User: The target is a bacterial uroporphyrin-III C-methyltransferase, with this sequence: MGRMHDLKIKRVYEPYDETDGYRILIDRLWPRGISKEKAHLNEWNKDVTPSPALRKWFSHDPKLFAGFKQAYEMELKDNIHVIWFIEHIETLLKEENVTLLYGAKSPTCNHAMILKEWIETHRESRE

The starting minibinder is: QSELLSEEEFAELFKEIFKKYGVNYSEEELQELAKMMAEFQRQGLLADDLDEDDILEYYYEYFQ

Where do they meet?

Reply: The site centers on a target loop made of R28, L29, W30, P31 and R32, with K36, W44, K46, R55 and H60 around it. It mixes positive charges with nonpolar surface, and the binder meets it with its second and third helices and the loop between them. The structures and effects described here come from a prediction model, and real binding may differ.

User: What happens when the starting design takes L50V, D53Y and Y62N together?

Reply: Predicted affinity is about the same, so the start remains the running best. V50 rests against target L29, which L50 only grazes. Y53 still touches target K56 but cannot keep the aspartate's salt bridge. N62 retains the contacts with target R32 and adds a hydrogen bond to target Y13. Gains and losses may cancel, though their separate effects are unknown.

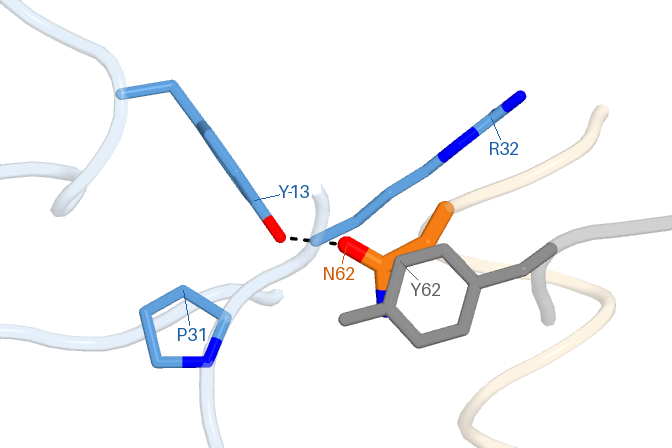
Binder Y62N beside target Y13, P31 and R32, with the old side chain gray, the new one orange and target residues blue. Dashes in these pictures mark polar contacts in a single prediction; the text follows the consensus of the predictions, so the two can differ.

User: What about Y58N, in the third helix?

Reply: It is predicted to impair binding and is dropped. Y58 lies against target L29 and hydrogen bonds to the backbone of target W30, whereas the mutant cannot be placed reliably. Asparagine is probably too short to supply both the nonpolar contact and the hydrogen bond.

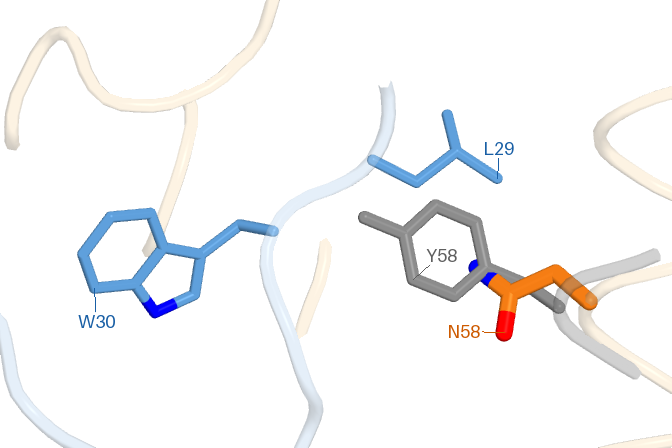
Y58N near target L29 and W30, with the variant laid onto the earlier design's pose.

User: And E29Q, in the second helix?

Reply: The modelled interface is essentially unchanged, and E29 stays. Neither side chain makes lasting contact with the target, so this charge seems to matter little. Binder L45 loses its contact with target W44, at no evident cost.

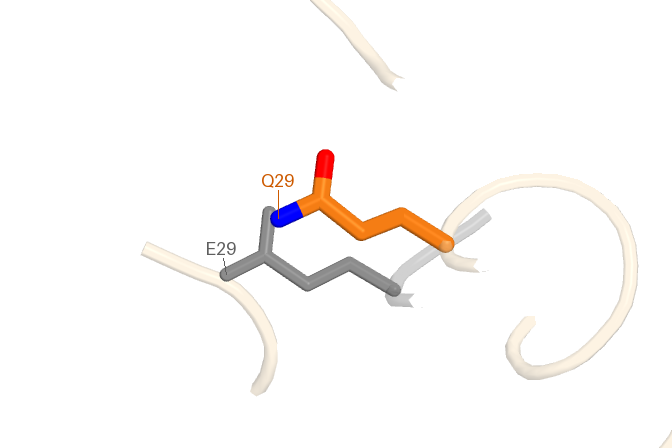
E29Q, with no target residue close enough to draw.

User: How does F40W fare?

Reply: This design is less likely to bind, by the model, and is set aside. F40 sits against target W30, a pairing of two aromatic side chains. With tryptophan the binder's position becomes uncertain, so the larger ring may fit poorly in this design.

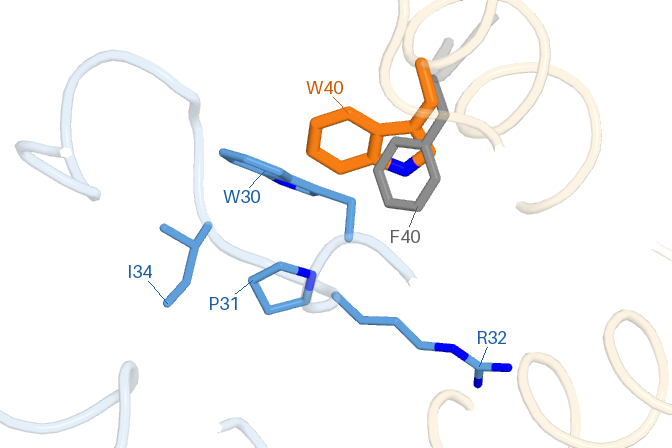
F40W with target W30, P31, R32 and I34.

User: What does F14I do, in the first helix?

Reply: Predicted affinity increases, making this the running best. Neither residue at 14 has a consistent target contact, but binder E61 gains a hydrogen bond to target H60. The effect is presumably indirect, perhaps through how the binder's helices settle together.

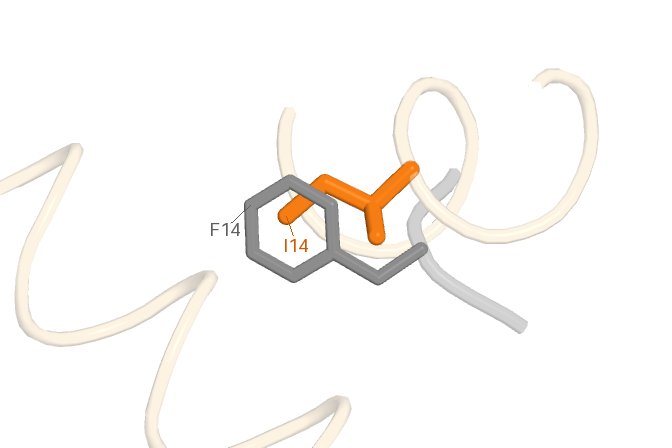
F14I, with no target residue near enough to be shown.

User: With I14 in place, what about E61R?

Reply: The modelled interface improves, and R61 joins the running best. It trades the glutamate's hydrogen bond to target H60 for a salt bridge with target D27 and contact with L29. Arginine plausibly suits this spot because its long stem can cover the leucine while its charged tip reaches a polar partner. Binder E57 shifts from target R55 to H60, and binder Y62 adds hydrogen bonds to target Y13 and the R32 backbone.

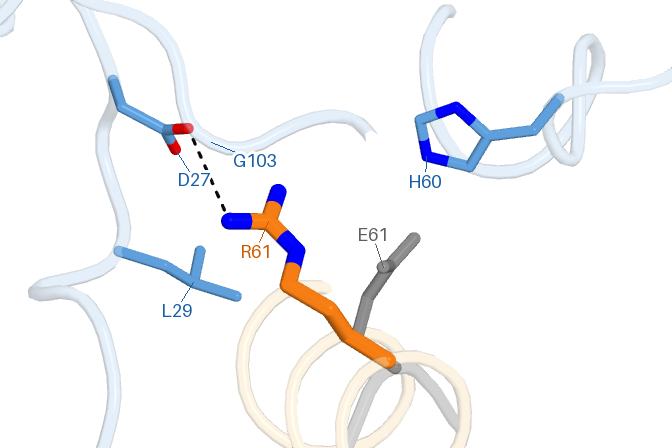
E61R among target D27, L29, H60 and G103.

User: And M36R on the binder?

Reply: That is computed to be strongly unfavorable, so M36 stays. The methionine lies along target R32, and the arginine variant has no dependable placement. A likely reason is that it puts two positive charges together where a neutral, flexible side chain fits.

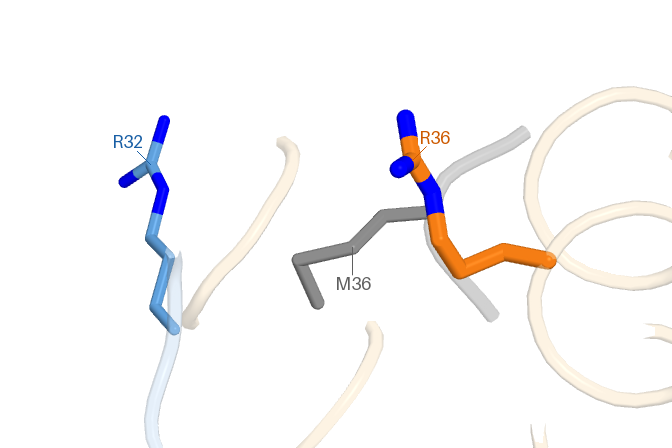
M36R next to target R32.

User: What comes of F40K, L50F and R61E together?

Reply: Predicted affinity decreases sharply, and none is kept. K40 only brushes target W30, while F50, like the leucine, hardly reaches target R28. E61 gives up the arginine's contacts with target D27 and L29, and binder M36 leaves target R32. Losing the ring at 40 and the arginine at 61 could both contribute.

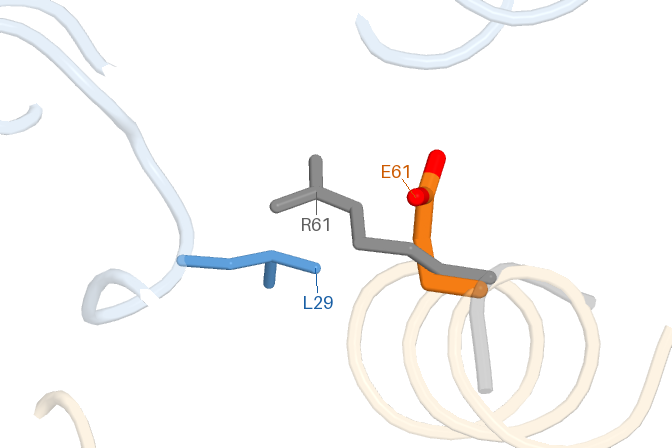
R61E near target L29, with the old binder laid onto the new pose.

User: What about R61V alone?

Reply: The modelled interface deteriorates, so R61 remains. Valine touches target H60 but reaches neither D27 nor L29, and binder Y62 loses its hydrogen bonds to target Y13 and the R32 backbone. Binder E57 regains its salt bridge with target R55, evidently without making up the difference. Length and charge both seem useful at 61.

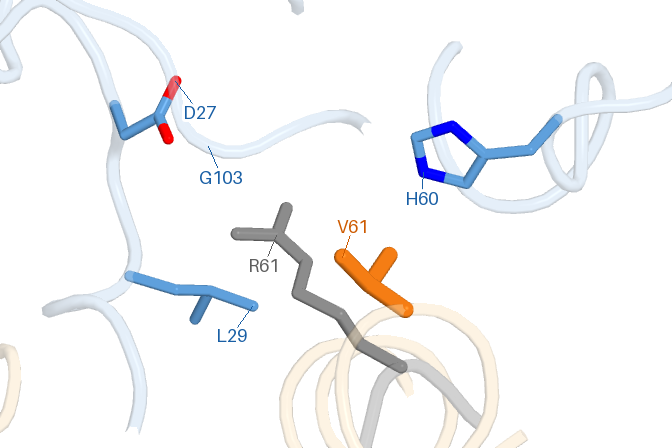
R61V with target D27, L29, H60 and G103.

User: How do F40Y, L45I and R61K do as a set?

Reply: They are predicted to impair binding severely, and the running best stands. Y40 still meets target W30, but I45 keeps only target W30 and K36, losing W44. K61, though positive, lacks the salt bridge to target D27 and scarcely meets L29. Binder M36 also loses target R32. Each swap is chemically conservative, and none can be singled out as the cause.

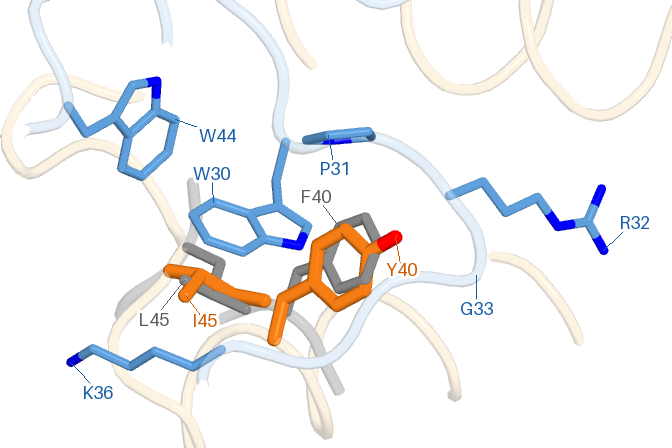
L45I and F40Y with target W30, P31, R32, G33, K36 and W44.

User: And D53E?

Reply: This mutation is computed to be favorable and enters the running best. Both side chains touch target P52 and K56, yet the longer glutamate lacks the aspartate's salt bridge to K56. The contacts do not account for the gain.

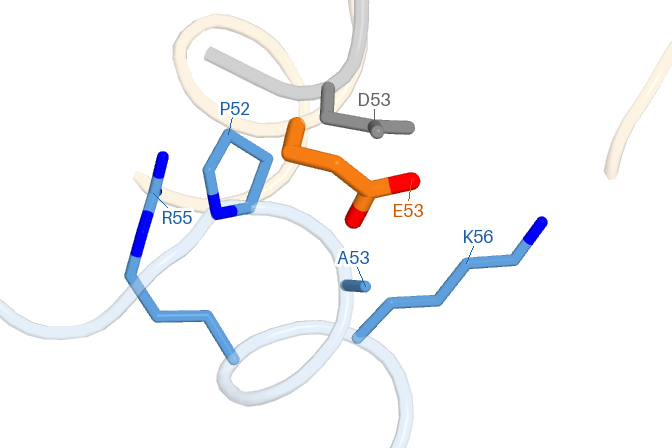
D53E beside target P52, A53, R55 and K56.

User: What does F40W do now that I14, E53 and R61 are present?

Reply: The design is much less likely to bind, by the model, so F40 stays. W40 keeps the contact with target W30 and extends to R32, while the backbone of binder Y62 gains a hydrogen bond to that arginine. These additions do not explain the decline, although the bigger ring might crowd the target loop.

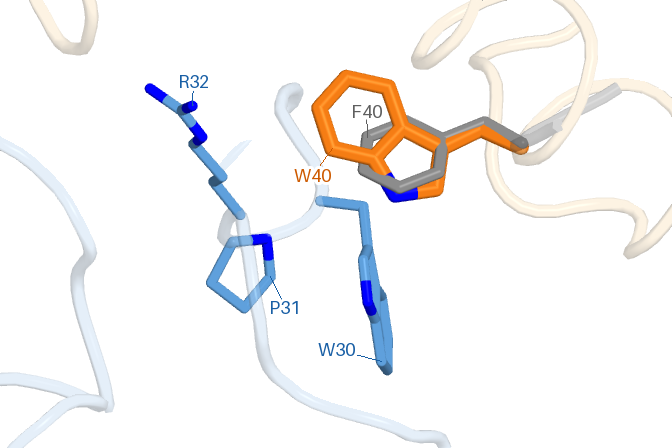
F40W against target W30, P31 and R32.

User: And F40W combined with K15R and Y60E?

Reply: Predicted affinity decreases steeply, and all three are discarded. Binder position 15 stays clear of the target, and W40 again touches target W30 and R32. Binder Y60 lies against target H60 and K105, whereas E60 merely skims K105. Since F40W alone is already very unfavorable in this background, the other two need not be responsible.

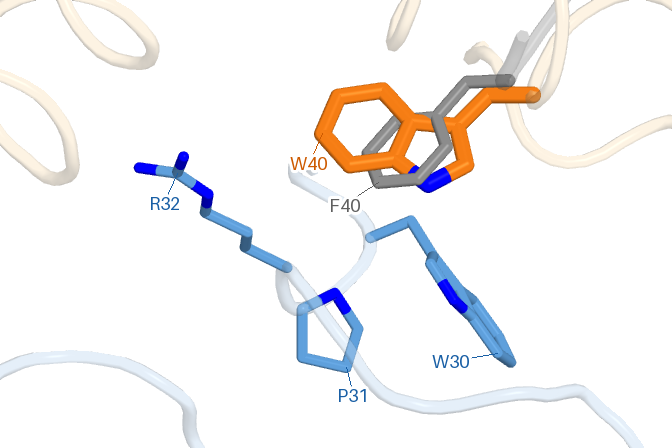
F40W in this design, with target W30, P31 and R32.

User: What about F40W with A47D and D54M?

Reply: The combination is predicted to improve binding and becomes the running best. Where alanine simply touches target K46, D47 forms salt bridges with both K46 and R28. M54 gives up the aspartate's salt bridges to target R28 and R55 but still lies against R28 and L29, a surface that plausibly suits a nonpolar side chain. W40 meets target W30 without reaching R32, and binder Q43 settles against target S35 and K36. Tryptophan at 40 therefore seems to depend on its companions, and it cannot be credited with the gain.

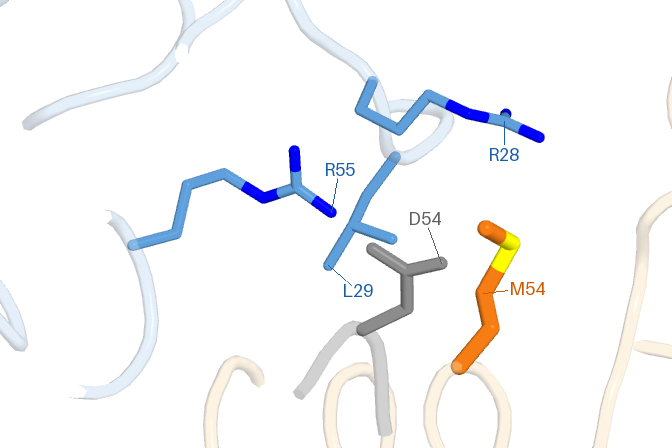
D54M with target R28, L29 and R55.

User: What if M54D restores the aspartate?

Reply: The modelled interface deteriorates greatly, and M54 is retained. Methionine covers target R28 and L29, while the aspartate variant has no trustworthy position on the target. This isolates M54 as important alongside W40 and D47. One possibility is that, with binder D47 and D49 already at target R28, another acid is less useful than nonpolar contact.

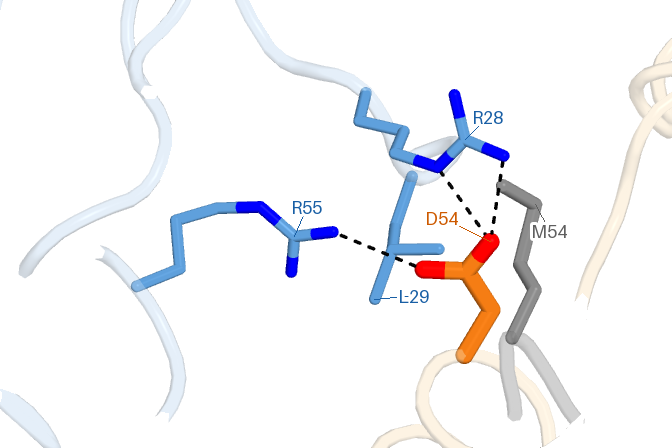
M54D near target R28, L29 and R55.

User: And W40R, M54L and F63I together?

Reply: They are computed to be unfavorable, leaving the running best as it is. R40 touches target W30 and hydrogen bonds to the backbone of W30 and P31, and L54 keeps methionine's partners, target R28 and L29. However, I63 loses phenylalanine's contact with target R32, and binder Q43 comes away from target S35 and K36. Those losses may outweigh the new hydrogen bonds, but no single mutation can be blamed.

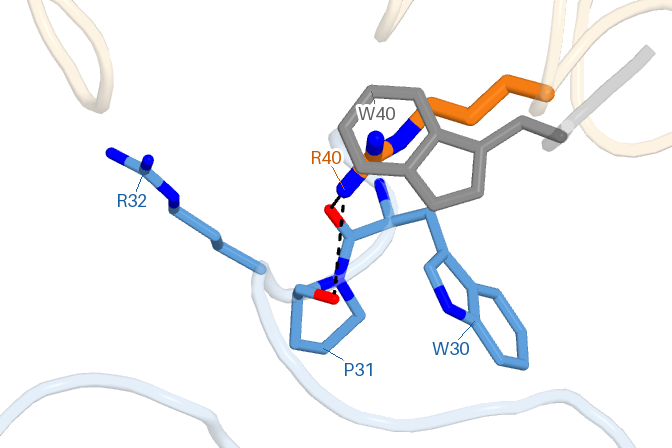
W40R with target W30, P31 and R32.

User: Which design is best overall?

Reply: It is the one carrying F14I, F40W, A47D, D53E, D54M and E61R. It has a confidently modelled interface and is far more likely to bind than the start, by the model. Its sequence is: QSELLSEEEFAELIKEIFKKYGVNYSEEELQELAKMMAEWQRQGLLDDDLDEEMILEYYYRYFQ

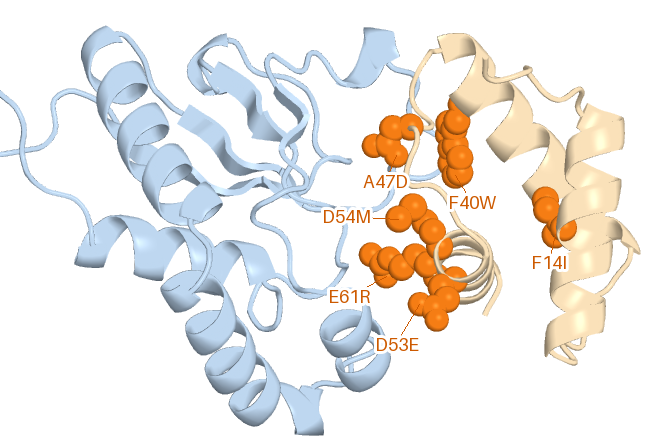
The final complex, with the target pale blue, the binder pale orange and side chains that differ from the start as orange spheres.

User: What does this target want from a binder?

Reply: The predictions favor covering the target loop from R28 to R32 with nonpolar and aromatic side chains. Binder M54 lies on R28 and L29, and Y58 spans L29 and W30 while hydrogen bonding to the backbone. Binder L45 and an aromatic residue at 40 meet target W30, and binder M36, Y62 and F63 surround target R32.

Around that patch, they favor charges matched to local partners. Binder D47 and D49 pair with target R28, D47 also with K46, and binder E57 with target R55. Arginine is preferred at binder position 61, where in the final design it rests on target L29 and hydrogen bonds to H60. Binder I14 and E53 are also favored, for reasons their own contacts leave unclear.

The predictions argue against arginine at binder position 36, asparagine at 58 and valine at 61. Tryptophan at 40 is unfavorable on its own and appears in a favored design only with D47 and M54, where returning to aspartate at 54 is very costly. Even on this positively charged site, an acid is not always preferred to a well-placed nonpolar side chain.